Student: How does a nanobody grip a patch crowded with charged side chains that water already solvates well? That is the problem at this site on methylglyoxal synthase from Clostridioides difficile.

Target: MNIALVAHDQMKNTMVGFCIGYESILKKYGLYATGTTGKRIMDETELNINRLASGPLGGDQQIGSLIVTQEIDLVIFLRDPLTSQAHETDIQALIRLCDVYHVPIATNLASAEIFIKALDRGELSWREVRKSKSQRI

Starting nanobody: EVQLVESGGGLVKPGGSLRLSCAASGFTDDDYSMAWFRQAPGKEREFVSKITSSGRITYADSVKGRFTISRDNAKNSLYLQMNSLRAEDTAVYYCARKIIEGTTSYYIWGQGTLVTVSS

In silico complex, binder last:
């Protein structure tokens, strides 16, 4: 089970706080993060992170590729909804891929906390069965 | 080459104070967490305090309220102000700095400085 952790702009501190609070759960799973966010998480926690490019340098597209290959099982994507972002089309594209490939996505902290607790209880285990039997999307 | 050099240890009476310093050199990369650990005779090395790249500070319960960590990024230095010292604070104190490589991280350590709290 692999988790993608994406934080844009002012949400990096919030993502780091989330990872500190849920480190004991997150350490059980494969983790992917965009480069700057991943580095901050690794500095502040003992988590191992597969660091991707930063968002502006294509990190969101790398996560999209991992979603398509079914290597991501949960996406946590934090952004500030109150500001216009150069990344808005990127997040919408990522959401569409999650919809197409049935990947749970949390776009805010409250949803992320619900999803990480559900993961800890084994409520996403159906994905492993689905992937092992899949002959197509 | 990267180095951490602690100083400021010594002998002090119970209730006294010491200020430890750690000079960091040879680091050419980004902001980083730094920490103090200590090892008493016959015991395992234990966490004392850390300050992260974002400035978040954490203390072990046994030192909270008595010790203060700080850093001066312009001087690449880490400090530990130790007040109200007790006999159980006797240990070798180590400065540590986080290194991030690939998908993992680890600490590198200084040589340590001895703090003895005795009547």
């Amino acid at each position: 089970m692999n988790i993608a952790l994406v934080a844009h702009d002012q949400m990096k501190n919030t993502m780091v706080g989330f990872c500190i609070g849920y480190e004991s759960i997150l350490k059980k799973y494969g983790l992917y993060a965009t480069g700057t966010t991943g580095k901050r998480i690794m500095d502040e926690t003992e988590l191992n992170i597969n660091r991707l490019a930063s968002g502006p340098l294509g990190g969101d597209q790398q996560i999209g590729s991992l979603i398509v290959t079914q290597e991501i099982d949960l996406v946590i994507f934090l952004r500030d909804p109150l500001t216009s972002q150069a990344h808005e089309t990127d997040i919408q594209a990522l959401i569409r891929l999650c919809d197409v490939y049935h990947v749970p996505i949390a776009t805010n902290l409250a949803s992320a906390e619900i999803f990480i607790k559900a993961l800890d209880r084994g409520e996403l285990s159906w994905r492993e069965v689905r992937k092992s039997k899949s002959q197509r999307i | 080459e990267v180095q951490l050099v602690e100083s400021g240890g010594g002998l002090v009476k119970p209730g006294g104070s010491l200020r430890l310093s750690c000079a960091a050199s040879g680091f050419t990369d980004d902001d980083y967490s730094m920490a103090w650990f200590r090892q008493a005779p016959g015991k395992e090395r234990e966490f004392v305090s850390k300050i992260t790249s974002s400035g978040r500070i954490t203390y072990a319960d046994s030192v909270k309220g008595r010790f203060t960590i700080s850093r001066d990024n312009a001087k690449n230095s880490l400090y530990l102000q130790m007040n109200s010292l007790r006999a159980e604070d006797t240990a070798v104190y180590y400065c540590a700095r986080k290194i991030i490589e690939g998908t993992t991280s680890y600490y590198i350590w200084g040589q340590g400085t001895l703090v003895t709290v005795s009547s």

Tutor: It must compensate for the water it displaces from target helix residues K39, M42, D43 and E44, and loop residues including E46, I49 and R51. Numbering is sequential along each chain, without an antibody scheme. All structures and outcomes here are computed predictions, untested by experiment.

Student: What does the binder swap D31I do in CDR1?

Tutor: It is predicted to boost binding. D31 has no stable contact, whereas isoleucine rests against target K39 and D43, plausibly adding packing while removing a negative charge near an acid. This becomes the baseline.

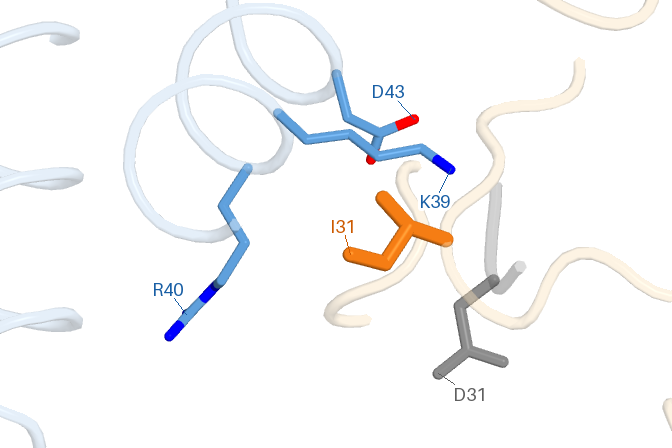
D31I, with the old side chain gray, the new one orange, and target K39, R40 and D43 blue. Dashes in these pictures mark polar contacts in a single prediction; the discussion ignores those that don't recur across predictions.

Student: And R56Y in CDR2?

Tutor: That is predicted to be harmful, so R56 stays. Both side chains lie against target I20, but tyrosine loses arginine's salt bridge to target E44 and its hydrogen bond to that residue's backbone.

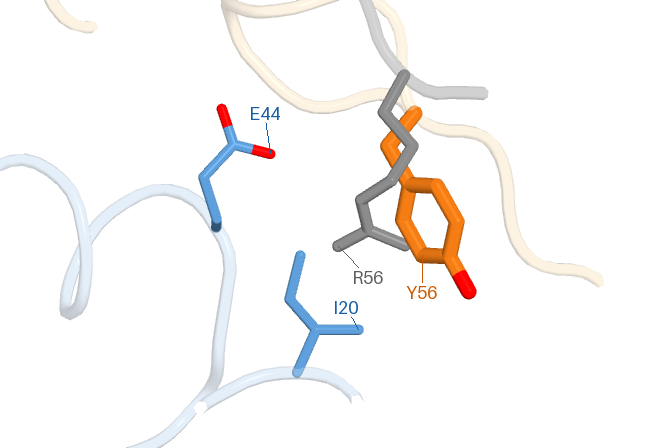
R56Y beside target I20 and E44.

Student: What about D29S, T52Y and I100L together?

Tutor: They are predicted to diminish binding greatly. In the baseline, D29 pairs with target K39, T52 hydrogen-bonds to target E44, and I100 covers target K39, M42 and D43. The mutant cannot be placed reliably, and no single swap can be blamed.

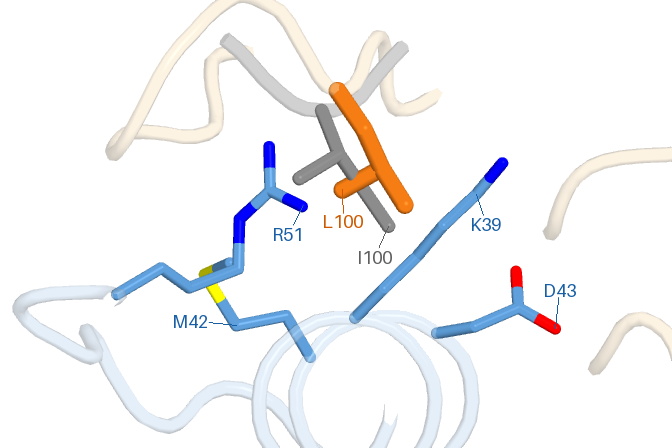
I100L with target K39, M42, D43 and R51.

Student: How about Y32R, T103S and S105A?

Tutor: This mutant is predicted to be helpful and becomes the baseline. In CDR3, T103 lies against target I49 and N50 and bonds to I49 backbone to backbone; S103 hydrogen-bonds to the backbones of both I49 and R51. Positions 32 and 105 make little contact before or after. Binder D30 gains a salt bridge to target K39, while the S33 and S53 backbones lose bonds to target D43. Credit belongs to the group.

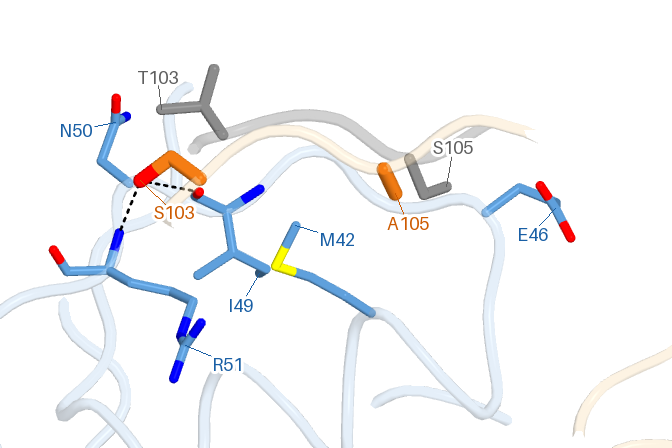
T103S and S105A with target M42, E46, I49, N50 and R51.

Student: What happens with I31S?

Tutor: It is predicted to be harmless but no improvement, so I31 stays. Serine trades packing for a hydrogen bond to target D43. The binder's S53 backbone regains its bond while K98 and Y107 lose contacts, so the changes may cancel.

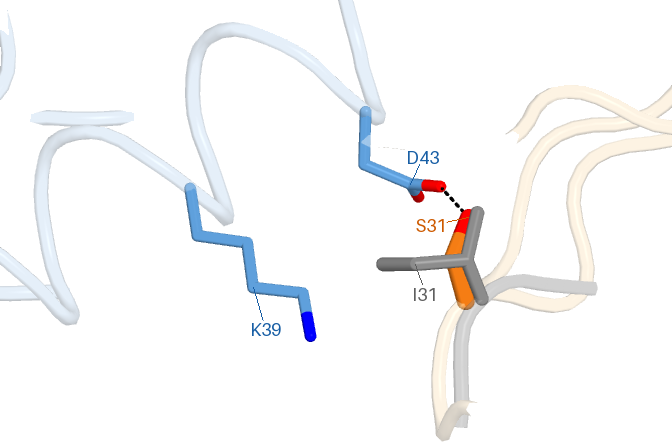
I31S beside target K39 and D43.

Student: And R56Y with S103W?

Tutor: The pair is predicted to be very harmful. Y56 keeps target I20 but loses the bond to E44's backbone. W103 leans on target R51 and L52, giving up serine's hydrogen bonds. Added packing seems a poor substitute for these polar links.

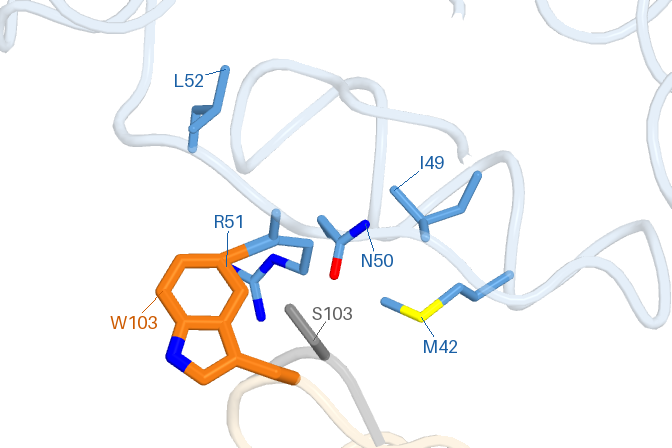
S103W with target M42, I49, N50, R51 and L52.

Student: What of K50Y and S53K?

Tutor: Binding is predicted to diminish sharply. Y50 forfeits lysine's salt bridge to target E46. K53 touches target D43 without serine's hydrogen bond and brings positive charge near target K39, as binder R32 now does, suggesting repulsion. Binder D30 and I31 also lose their contacts.

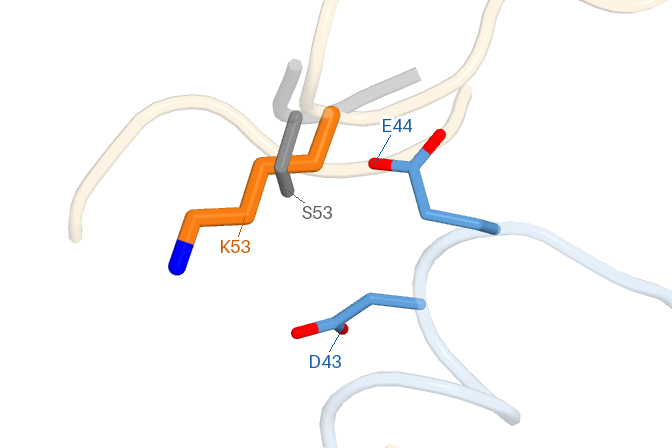
S53K beside target D43 and E44.

Student: What does G102L do alone?

Tutor: It is predicted to be very harmful. The glycine backbone hydrogen-bonds to target R51, and with leucine no dependable binding arrangement emerges. Perhaps the loop needs glycine's small size or unusual backbone angles.

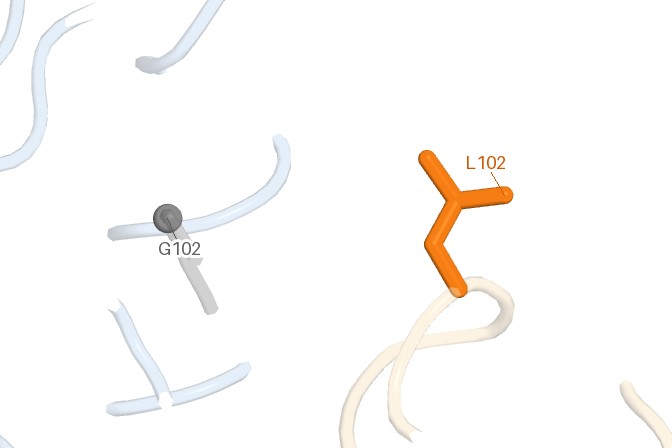
G102L, with the old binder overlaid on the new pose and no target residue near enough to draw.

Student: And I100H, G102W and T104A?

Tutor: These are predicted to diminish binding severely, leaving the nanobody's placement uncertain. T104 only grazes target M42, so losing I100's nonpolar side chain or the glycine is a likelier cause, though neither is isolated here.

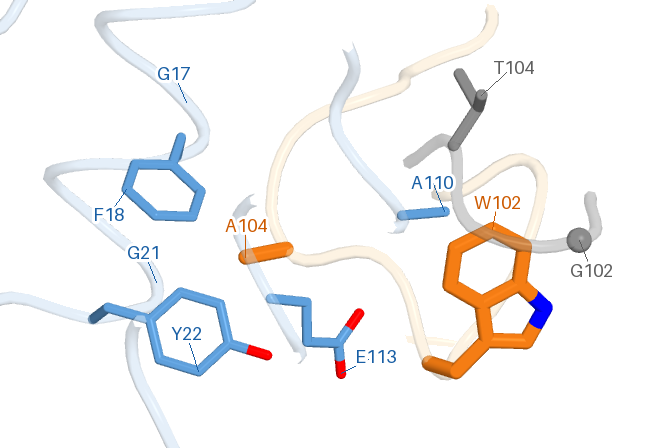
T104A and G102W, with the old binder overlaid on the new pose, near target G17, F18, G21 and Y22.

Student: How do S33R and T58R fare?

Tutor: They are predicted to be very harmful, with no trustworthy complex. S33 hydrogen-bonds to the side chain and backbone of target D43, while T58 has no lasting contact. Arginine may be too large at position 33.

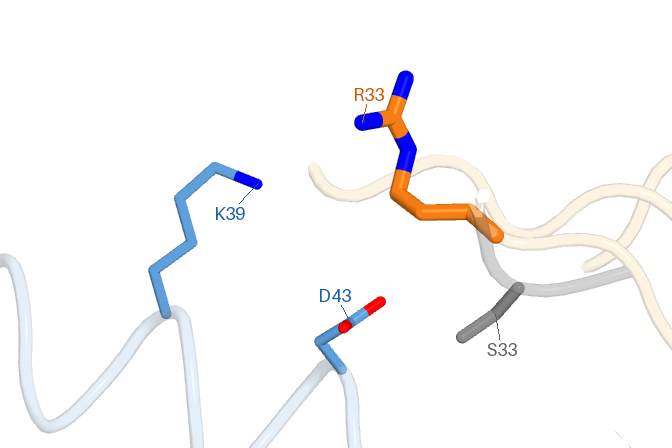
S33R beside target K39 and D43.

Student: What about I31S, T58E and I99R?

Tutor: Binding is predicted to be about unchanged, and the baseline stands. S31 again exchanges packing for a hydrogen bond to target D43. Positions 58 and 99 have no steady partner before or after, which may explain why they accept charges.

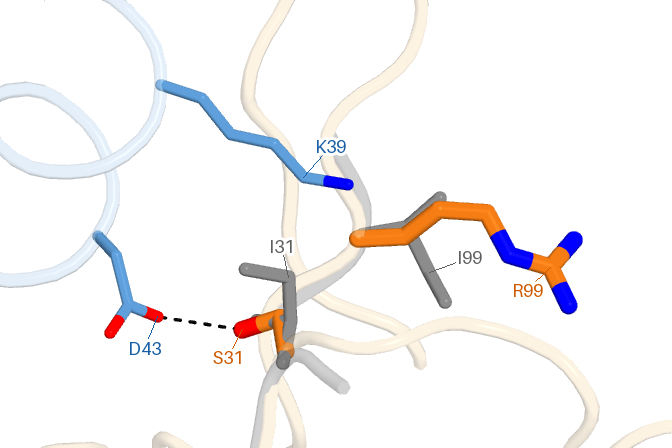
I31S and I99R with target K39 and D43.

Student: And T52Y, G102Q and Y107R?

Tutor: This mutant is predicted to diminish binding greatly. The original residues hydrogen-bond to target E44, R51 and E46, respectively. The new arrangement is too uncertain to show which change matters most.

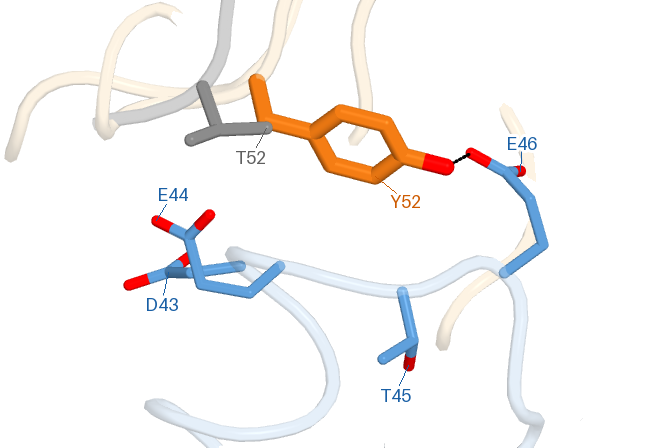
T52Y with target D43, E44, T45 and E46.

Student: What about R56Y with T58E?

Tutor: Together they are predicted to boost binding slightly, giving a new baseline. Y56 keeps target I20 and loses the bond to E44's backbone; E58, like threonine, makes no stable contact. R56 already lacks its earlier salt bridge here, so replacing it may cost less, but the contacts do not explain the gain.

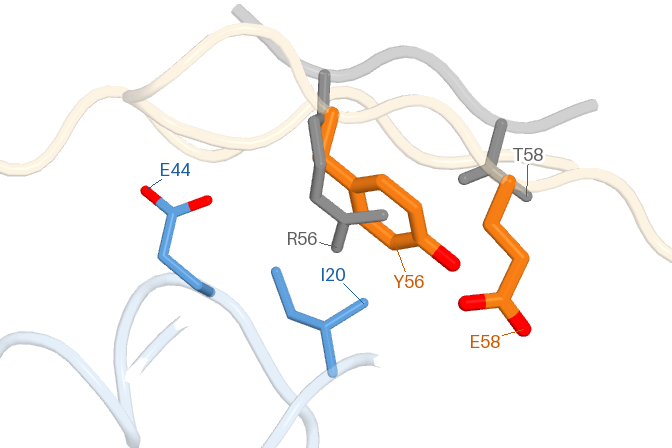
R56Y and T58E with target I20 and E44.

Student: And S103N?

Tutor: It is predicted to be neutral, so serine stays. Asparagine keeps the bond to target R51's backbone and loses the one to I49, perhaps compensating by resting against N50.

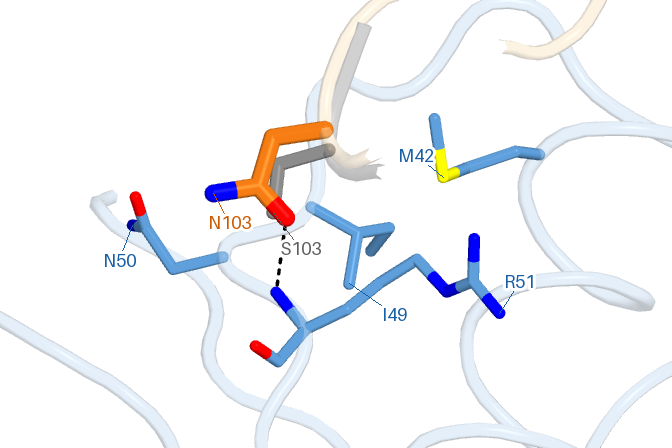
S103N with target M42, I49, N50 and R51.

Student: What do I31H and S53H do?

Tutor: They are predicted to be harmful. Both histidines only brush the target, giving up I31's packing and S53's hydrogen bond to target D43. Binder D30 also loses target K39, and binder K98 loses D43. The rings may fit poorly against this helix.

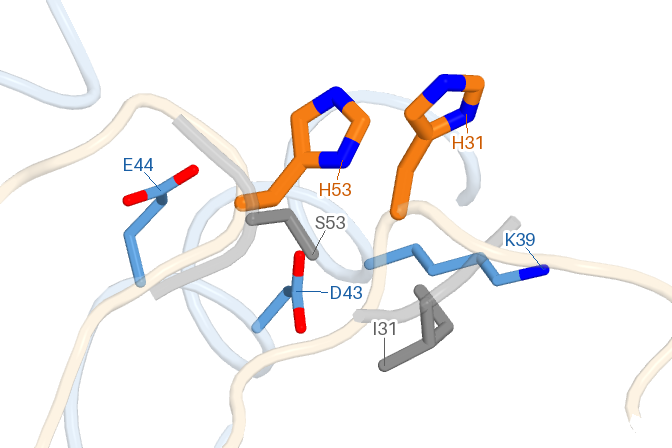
I31H and S53H with target K39, D43 and E44.

Student: How about Y56F, A105I and Y107N?

Tutor: Binding is predicted to diminish steeply. In the baseline, Y56 meets target I20, A105 skims target M42, and Y107 both lies against and hydrogen-bonds to target E46. Without a credible mutant complex, the cause stays unresolved.

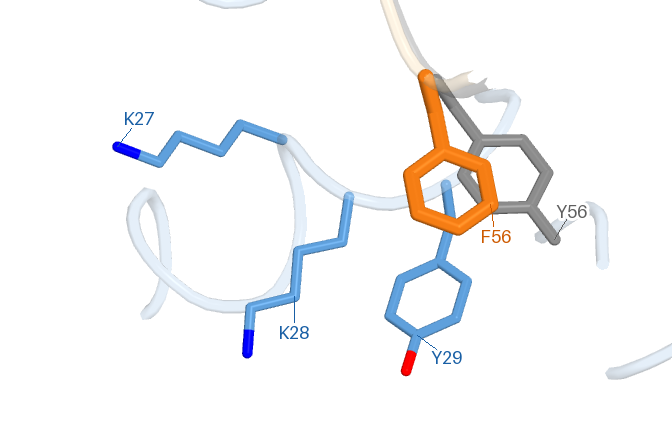
Y56F, with the old binder overlaid on the new pose, near target K27, K28 and Y29.

Student: Which design is best overall?

Tutor: The one carrying D31I, Y32R, R56Y, T58E, T103S and S105A. Together these are predicted to boost binding greatly over the start, with moderate confidence in the modelled interface.

Final nanobody: EVQLVESGGGLVKPGGSLRLSCAASGFTDDIRSMAWFRQAPGKEREFVSKITSSGYIEYADSVKGRFTISRDNAKNSLYLQMNSLRAEDTAVYYCARKIIEGSTAYYIWGQGTLVTVSS

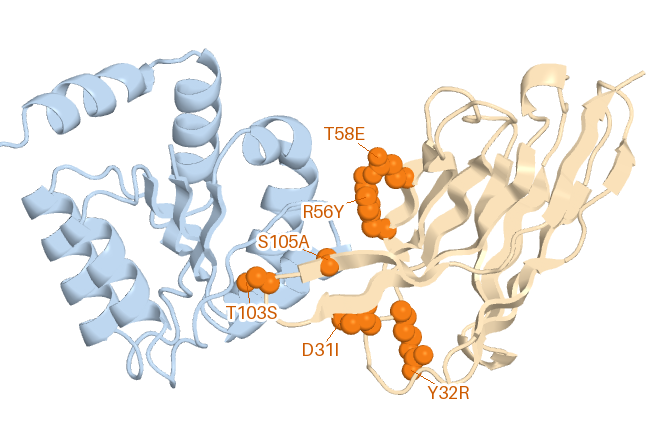
The final complex, with the target pale blue, the binder pale orange and changed side chains as orange spheres.

Student: So what does this target want from a binder?

Tutor: The predictions favor small hydroxyl side chains at binder positions 33, 52, 53 and 54, hydrogen-bonding to target D43 and E44. They favor matched charges too: binder D30 against target K39, and binder K50 and K98, supported by Y107, against target E46. K98 also bonds to the target backbone at the helix's end.

Nonpolar I31 and I100 cover the helix, though serine does about as well at 31, and Y56 covers target I20. Along the target loop, the models favor glycine at binder 102 and a compact polar residue, serine or asparagine, at 103. They disfavor replacing that glycine, and combinations that put bulky side chains at 33, 52, 53 or 103 or bring positive charge close to target K39.